Engineer: The target is the S1 motif domain of polyribonucleotide nucleotidyltransferase from Chlamydia trachomatis serovar A.

Target sequence: GKVYNGRVTSIATFGVFVEVLPGKEGLCHISELSKQKVDNISDFVKEGDKLAVKLLSINEKGQLKLSHK

Starting minibinder: SSFLDFLEFVIEEQIEHADDEDLKEGYRLVRRLLEEGASADEIKRIVREYIKDKSPDVRKEVEDFVDFIVKKIRRHEAKAKKAKQQ

A model of the two together, with the target as the first chain:
């Protein structure tokens, strides 16, 4: 549940990749970007933007699931 | 490898969030091809053939995802080639 002020590293149609700590990147799926439906992620954020994200979980390989909602 | 682990993570997230069986099967095909060592070009060709008779929405979502995966693979290969030359 910890919140980070992350940096958007790349944008895909299905989600946003966010660096939360040096060398630690997570995925914020499009369904986790807003409580309202987001049709086009690039209208919402750009590469290099700061984005507050909450850590939802870490898988067994250390991959981070993130949420902005 | 950490790169393959990253791609598998992204694919599993797509499978988890898919609410359409054709989407799930398309993403599972990407996963299987990646695990079998298929090239970026092979993944693109095979998955696009699989989805060509699916709904327009399914085709768009799977094609967009495949383009993302292919782009990441090609960039990873280019970085490895550049590092070897230096």
């Amino acid at each position: 549940g910890k919140v980070y002020n992350g940096r958007v590293t790349s944008i895909a149609t299905f989600g946003v990749f966010v660096e939360v700590l040096p060398g630690k990147e997570g995925l914020c799926h499009i369904s986790e970007l807003s409580k309202q439906k987001v049709d086009n992620i690039s209208d919402f954020v750009k590469e290099g933007d700061k984005l507050a994200v909450k850590l939802l979980s870490i898988n067994e390989k250390g991959q981070l699931k993130l949420s902005h909602k | 490898s950490s790169f393959l682990d990253f791609l598998e993570f992204v694919i599993e997230e797509q499978i988890e969030h898919a609410d359409d069986e054709d989407l799930k099967e398309g993403y599972r095909l990407v996963r299987r091809l990646l695990e079998e060592g298929a090239s970026a070009d092979e993944i693109k060709r095979i998955v696009r053939e699989y989805i060509k008779d699916k709904s327009p929405d399914v085709r768009k979502e799977v094609e967009d995802f495949v383009d993302f995966i292919v782009k990441k693979i090609r960039r990873h290969e280019a970085k490895a080639k550049k590092a070897k030359q230096q």

Analyst: Every structure and binding effect here is computed rather than measured.

Engineer: The binder's Glu13, in helix 1, touches target Leu27 and forms a salt bridge with target Lys65. Does glutamate 13 to arginine strengthen the binder's hold?

Analyst: No, predicted binding gets weaker, so Glu13 stays. The mutant cannot be placed reliably, but arginine plausibly repels Lys65.

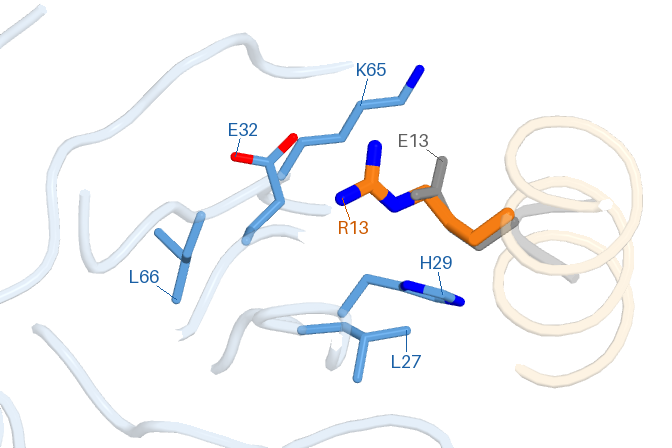
Glutamate 13 to arginine, with the old side chain gray, the new one orange, and target residues including Leu27 and Lys65 blue. These views use one predicted model apiece and draw its polar contacts as dashes; only those that persist from model to model count as bonds in the text.

Engineer: The binder's Ala80, in helix 4, has no lasting target contact. In what direction, if any, would alanine 80 to methionine move binding?

Analyst: Predicted binding stays put, and alanine remains. Methionine finds no stable contact either, probably explaining the indifference.

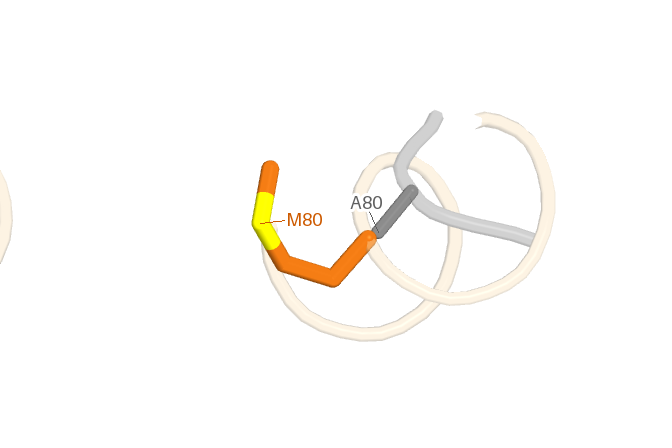
Alanine 80 to methionine, with no target residue near enough to draw.

Engineer: The binder's His17, in helix 1, rests against target His29. Would histidine 17 to threonine raise or lower binding?

Analyst: Lower it, the prediction says, so it is dropped. The mutant's placement is uncertain; threonine may be too short to replace the ring against His29.

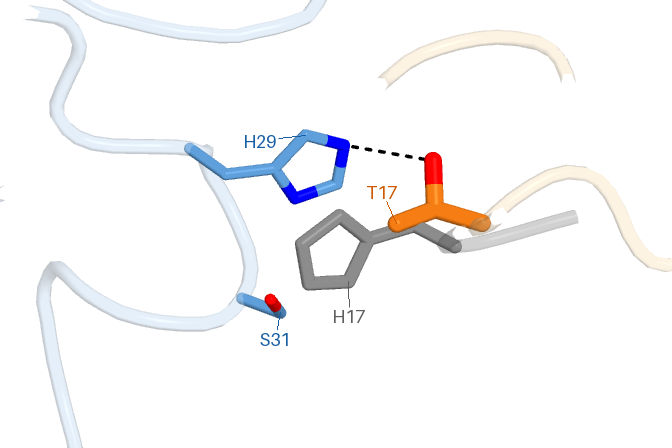
Histidine 17 to threonine, beside target His29 and Ser31.

Engineer: I only have budget for mutants that improve binding. Does histidine 17 to tyrosine, at that same contact, qualify?

Analyst: It qualifies; predicted binding rises greatly, making this the best design so far. Tyr17 keeps target His29, reaches target Ser31, Glu32 and Lys65, and hydrogen-bonds to Glu32. The likely advantage is a larger ring that covers more surface and carries a hydroxyl to the carboxylate.

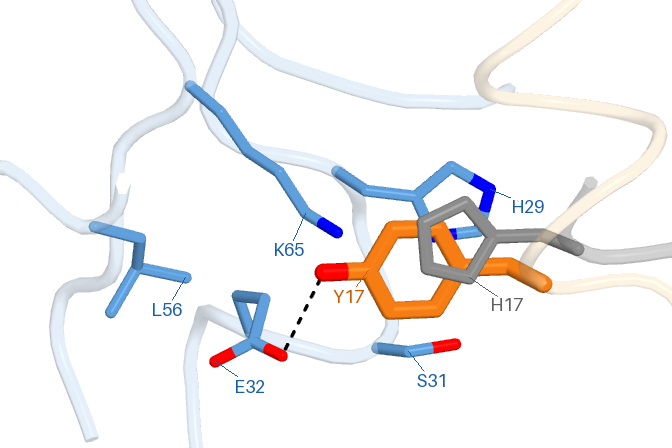
Histidine 17 to tyrosine, among target His29, Ser31, Glu32 and Lys65.

Engineer: The binder's Asp5, in helix 1, has a salt bridge with target Lys61 and a backbone hydrogen bond to target Gln63. In helix 4, its Phe65 touches target Phe14, and its Phe68 touches target Ala12, Phe14 and Phe17. Do aspartate 5 to glycine, phenylalanine 65 to tyrosine and phenylalanine 68 to leucine together strengthen the hold?

Analyst: No, modelled binding gets much weaker, and none is kept. No dependable structure emerges. Glycine removes a charge and may loosen the helix, tyrosine may bury a hydroxyl, and leucine removes a ring; any could contribute.

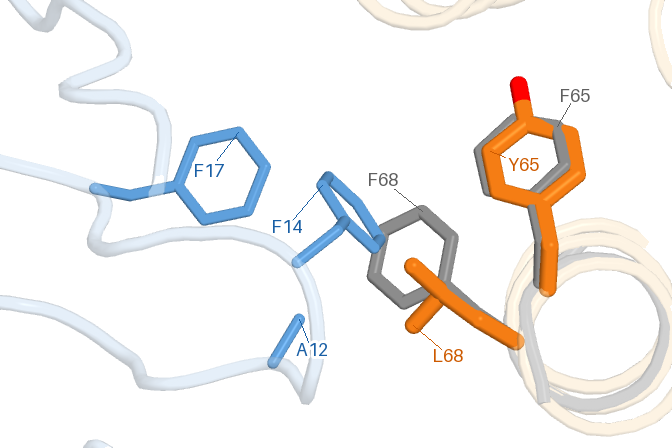
Phenylalanine 68 to leucine and phenylalanine 65 to tyrosine, overlaid on the earlier pose beside target Ala12, Phe14 and Phe17.

Engineer: The binder's Asp64, in helix 4, touches target Thr13. Which way, if any, would aspartate 64 to glutamate move binding?

Analyst: Neither way in the prediction, so Asp64 stays. Glu64 still touches Thr13, suggesting that either length of acid serves.

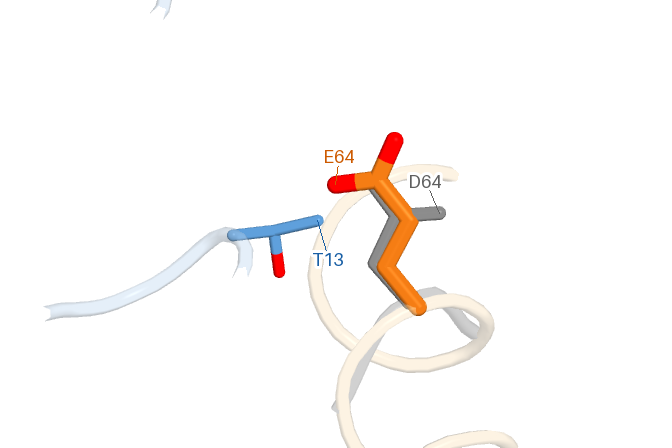
Aspartate 64 to glutamate, beside target Thr13.

Engineer: At those same helix 4 contacts, would combining aspartate 64 to glutamate, phenylalanine 65 to tyrosine and phenylalanine 68 to methionine raise or lower binding?

Analyst: It is expected to lower it sharply, so all are discarded. The new contacts are unresolved. Since Glu64 alone is neutral, suspicion falls on the two substitutions facing target Phe14, though their effects cannot be separated.

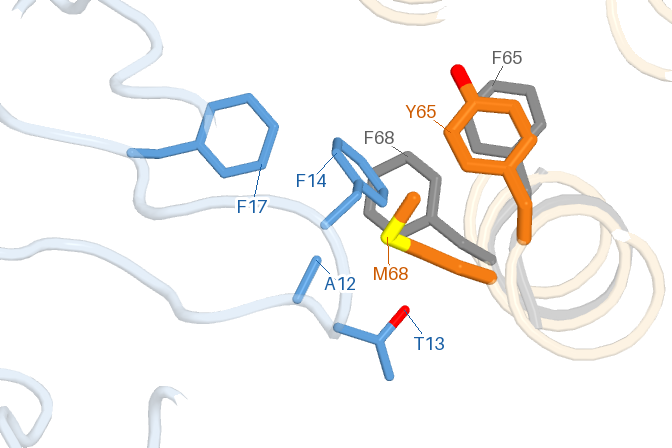
Phenylalanine 68 to methionine and phenylalanine 65 to tyrosine, overlaid on the earlier pose beside target Ala12, Thr13, Phe14 and Phe17.

Engineer: Does phenylalanine 68 to tryptophan alone, facing target Ala12, Phe14 and Phe17, earn a place in my budget?

Analyst: It does; computed binding goes up, and Trp68 joins Tyr17 in the best design so far. It loses Ala12 but keeps both target phenylalanines, while binder Val10 gains target Leu27. The broader ring probably suits this aromatic patch better.

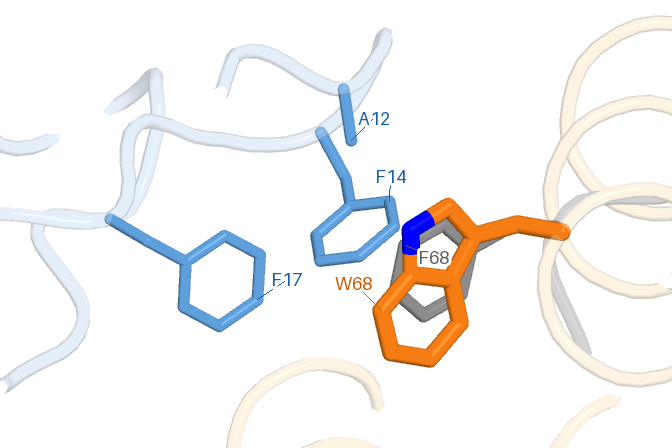
Phenylalanine 68 to tryptophan, beside target Ala12, Phe14 and Phe17.

Engineer: In helix 1, binder Phe6 touches target Phe17, and binder Phe9 touches target Leu27 and Gln63. Do phenylalanine 6 to tyrosine and phenylalanine 9 to leucine, with phenylalanine 65 to valine opposite target Phe14, strengthen the hold?

Analyst: No, predicted binding gets far weaker, and the phenylalanines stay. Without a trustworthy structure, I can only infer that the smaller side chains leave gaps or that the added hydroxyl fits poorly.

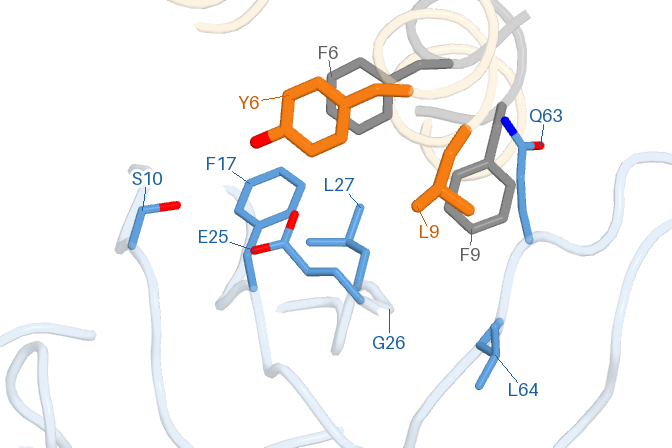
Phenylalanine 9 to leucine and phenylalanine 6 to tyrosine, near target Phe17, Leu27 and Gln63.

Engineer: Along helix 1, binder Asp5 pairs with target Lys61, Glu13 touches target Leu27 and Lys65, and Glu16 forms a salt bridge with that Lys65. Where would aspartate 5 to tyrosine, glutamate 13 to tyrosine and glutamate 16 to aspartate move binding?

Analyst: Steeply downward in the prediction, so none carries forward. Tyr5 touches Lys61 without the salt bridge or the backbone bond to target Gln63, while Asp16 keeps its bridge. Tyr13 touches target Leu27, His29 and Lys65 and hydrogen-bonds to the target backbone at Leu27 and Leu66, but binder Tyr17 loses Lys65. Removing acids near the target's lysines may outweigh the new contacts.

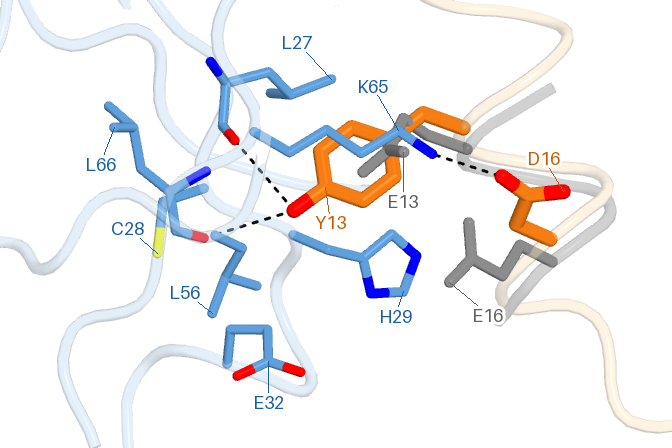
Glutamate 13 to tyrosine and glutamate 16 to aspartate, near target Leu27, His29, Lys65 and Leu66.

Engineer: The binder's Lys82, in helix 4, makes no persistent target contact. Would lysine 82 to alanine raise or lower binding?

Analyst: Neither; binding is expected to stay about level, and lysine remains. Alanine also stays off the interface, which is the likely reason.

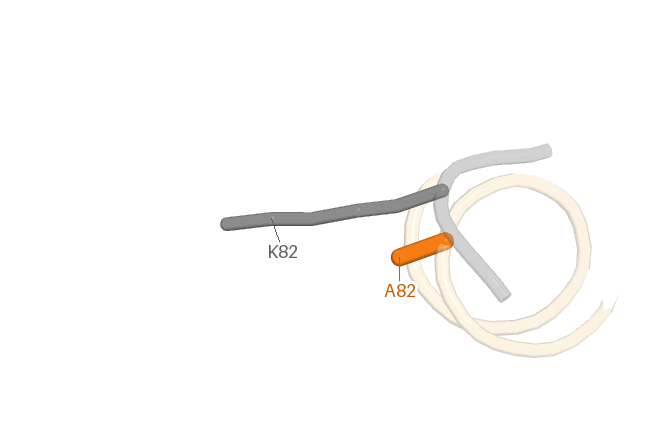
Lysine 82 to alanine, with no target residue near enough to draw.

Engineer: The binder's Gln14, in helix 1, touches target Phe14 and hydrogen-bonds to target His29; its Glu61 and Ala80, in helix 4, lack stable contacts. Do glutamine 14 to asparagine, glutamate 61 to isoleucine and alanine 80 to methionine together qualify for my budget?

Analyst: They qualify; predicted binding goes up, and all enter the best design so far. Asn14 keeps glutamine's contacts, Ile61 and Met80 gain none, and binder Val10 loses target Leu27. These contacts do not explain the gain. Met80 is neutral alone in the starting design, which hints at the other two without isolating either.

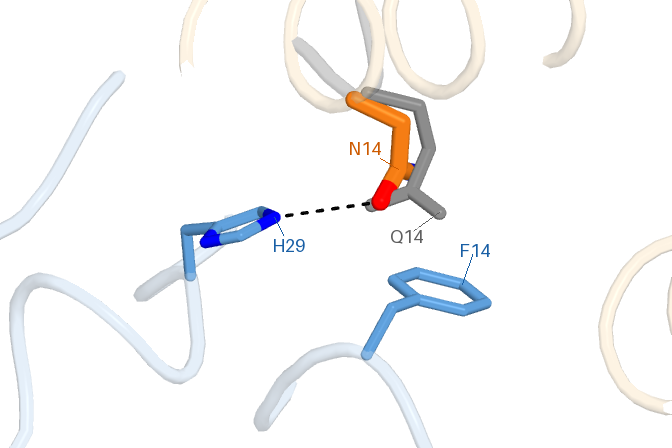
Glutamine 14 to asparagine, beside target Phe14 and His29.

Engineer: Take binder Asp5 by target Lys61, Phe6 on target Phe17, and Glu13 by target Leu27 and Lys65. Do aspartate 5 to glutamate, phenylalanine 6 to leucine and glutamate 13 to arginine strengthen the hold?

Analyst: No, computed binding weakens, and the mutant is set aside. Glu5 keeps its backbone hydrogen bond but lacks the salt bridge, Leu6 only grazes target Phe17 and Gln63, and Arg13 puts positive charge beside Lys65. Repulsion would fit the earlier arginine result, though each substitution may contribute.

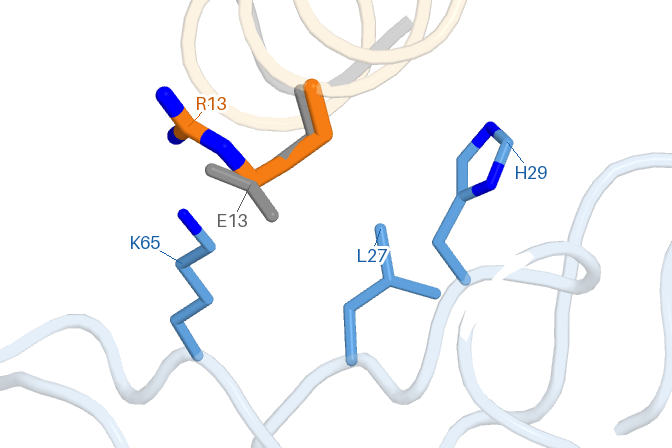
Glutamate 13 to arginine, beside target Leu27, His29 and Lys65.

Engineer: Binder Phe9 lies against target Leu27 and Gln63, while binder Glu13 and Glu16 meet target Lys65. In what direction would phenylalanine 9 to histidine, glutamate 13 to glutamine and glutamate 16 to lysine move binding?

Analyst: Downward, as modelled, so nothing changes. His9 keeps Gln63 and hydrogen-bonds to the backbone of target Leu64 but loses Leu27, which binder Val10 regains. Gln13 keeps glutamate's contacts, while Lys16 replaces a salt bridge with a like charge beside Lys65. Repulsion and a less hydrophobic ring are both plausible costs.

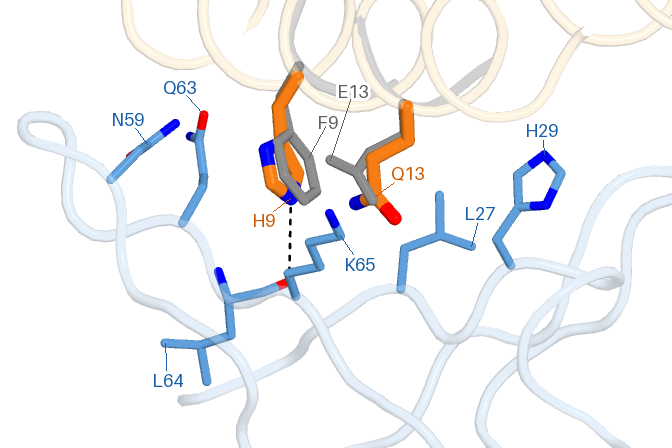
Phenylalanine 9 to histidine and glutamate 13 to glutamine, near target Leu27, Gln63, Leu64 and Lys65.

Engineer: Binder Glu13 touches target Leu27 and Lys65, Phe65 touches target Phe14, and Trp68 touches target Phe14 and Phe17. Would glutamate 13 to aspartate, phenylalanine 65 to serine and tryptophan 68 to phenylalanine raise or lower binding?

Analyst: Lower it greatly, by prediction, so none is adopted. Asp13 forms a salt bridge with Lys65, a residue that binder Phe9 gains and binder Tyr17 loses. Phe68 regains target Ala12, but Ser65 merely brushes target Thr13 and Phe14. Losing the ring at 65 probably compounds the cost of giving up tryptophan.

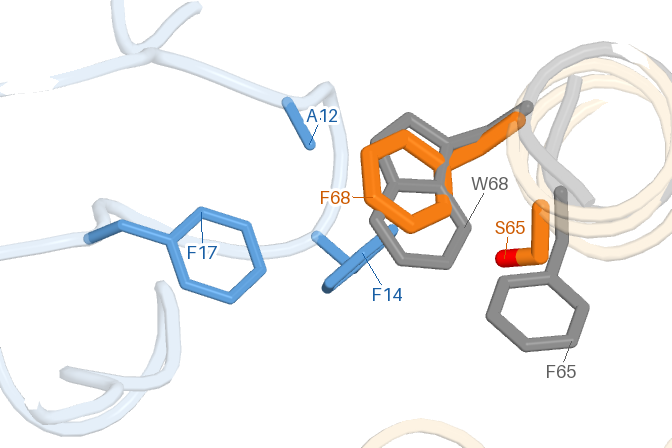
Tryptophan 68 to phenylalanine and phenylalanine 65 to serine, beside target Ala12, Phe14 and Phe17.

Engineer: Does phenylalanine 9 to leucine alone, where the ring meets target Leu27 and Gln63, qualify for my budget?

Analyst: It doesn't; predicted binding falls sharply, and Phe9 stays. Leu9 touches target Asn59, Lys61 and Gln63 but loses Leu27, and binder Asp5 loses its backbone bond to Gln63. Hydrophobicity alone seems insufficient without phenylalanine's shape and reach.

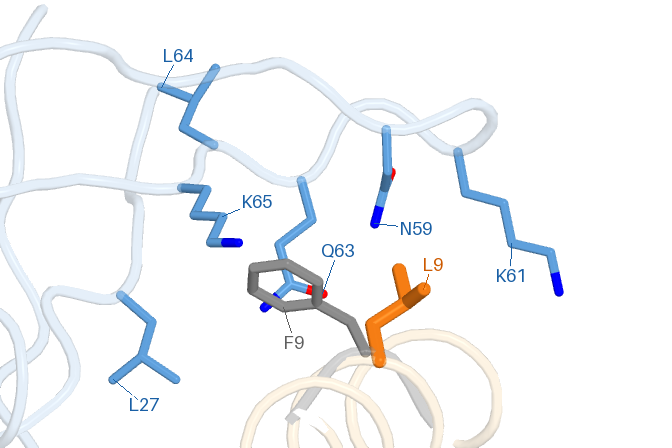
Phenylalanine 9 to leucine, near target Leu27, Asn59, Lys61 and Gln63.

Engineer: Which design is best overall?

Analyst: The one carrying histidine 17 to tyrosine, phenylalanine 68 to tryptophan, glutamine 14 to asparagine, glutamate 61 to isoleucine and alanine 80 to methionine. It is predicted to bind far better than the start, with a confidently modelled interface.

Final sequence: SSFLDFLEFVIEENIEYADDEDLKEGYRLVRRLLEEGASADEIKRIVREYIKDKSPDVRKIVEDFVDWIVKKIRRHEAKMKKAKQQ

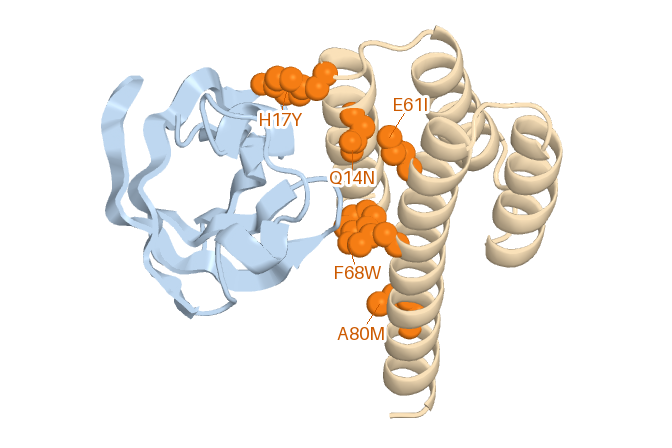
The final complex, with the target pale blue, the binder pale orange, and side chains that differ from the start as orange spheres.

Engineer: What does this target want from a binder?

Analyst: The predictions favor hydrophobic cover over target Phe14 and Phe17, supplied by binder Phe6, Val10, Phe65 and Trp68, with tryptophan preferred to phenylalanine at 68. They also favor binder Phe9 against target Leu27, and binder Tyr17 lying against target His29 while hydrogen-bonding to target Glu32.

Around those, the favored design keeps an amide at 14 bonded to target His29, and acids at 5, 13 and 16 facing target Lys61 and Lys65. Either acid serves at binder position 64, and the single substitutions at 80 and 82 matter little.

The predictions argue against leucine at 9, arginine at 13 and threonine at 17. Lysine at 16, replacing binder Phe6 or Phe65, and removing the ring at 68 also look unfavorable, though that evidence comes only from combined substitutions.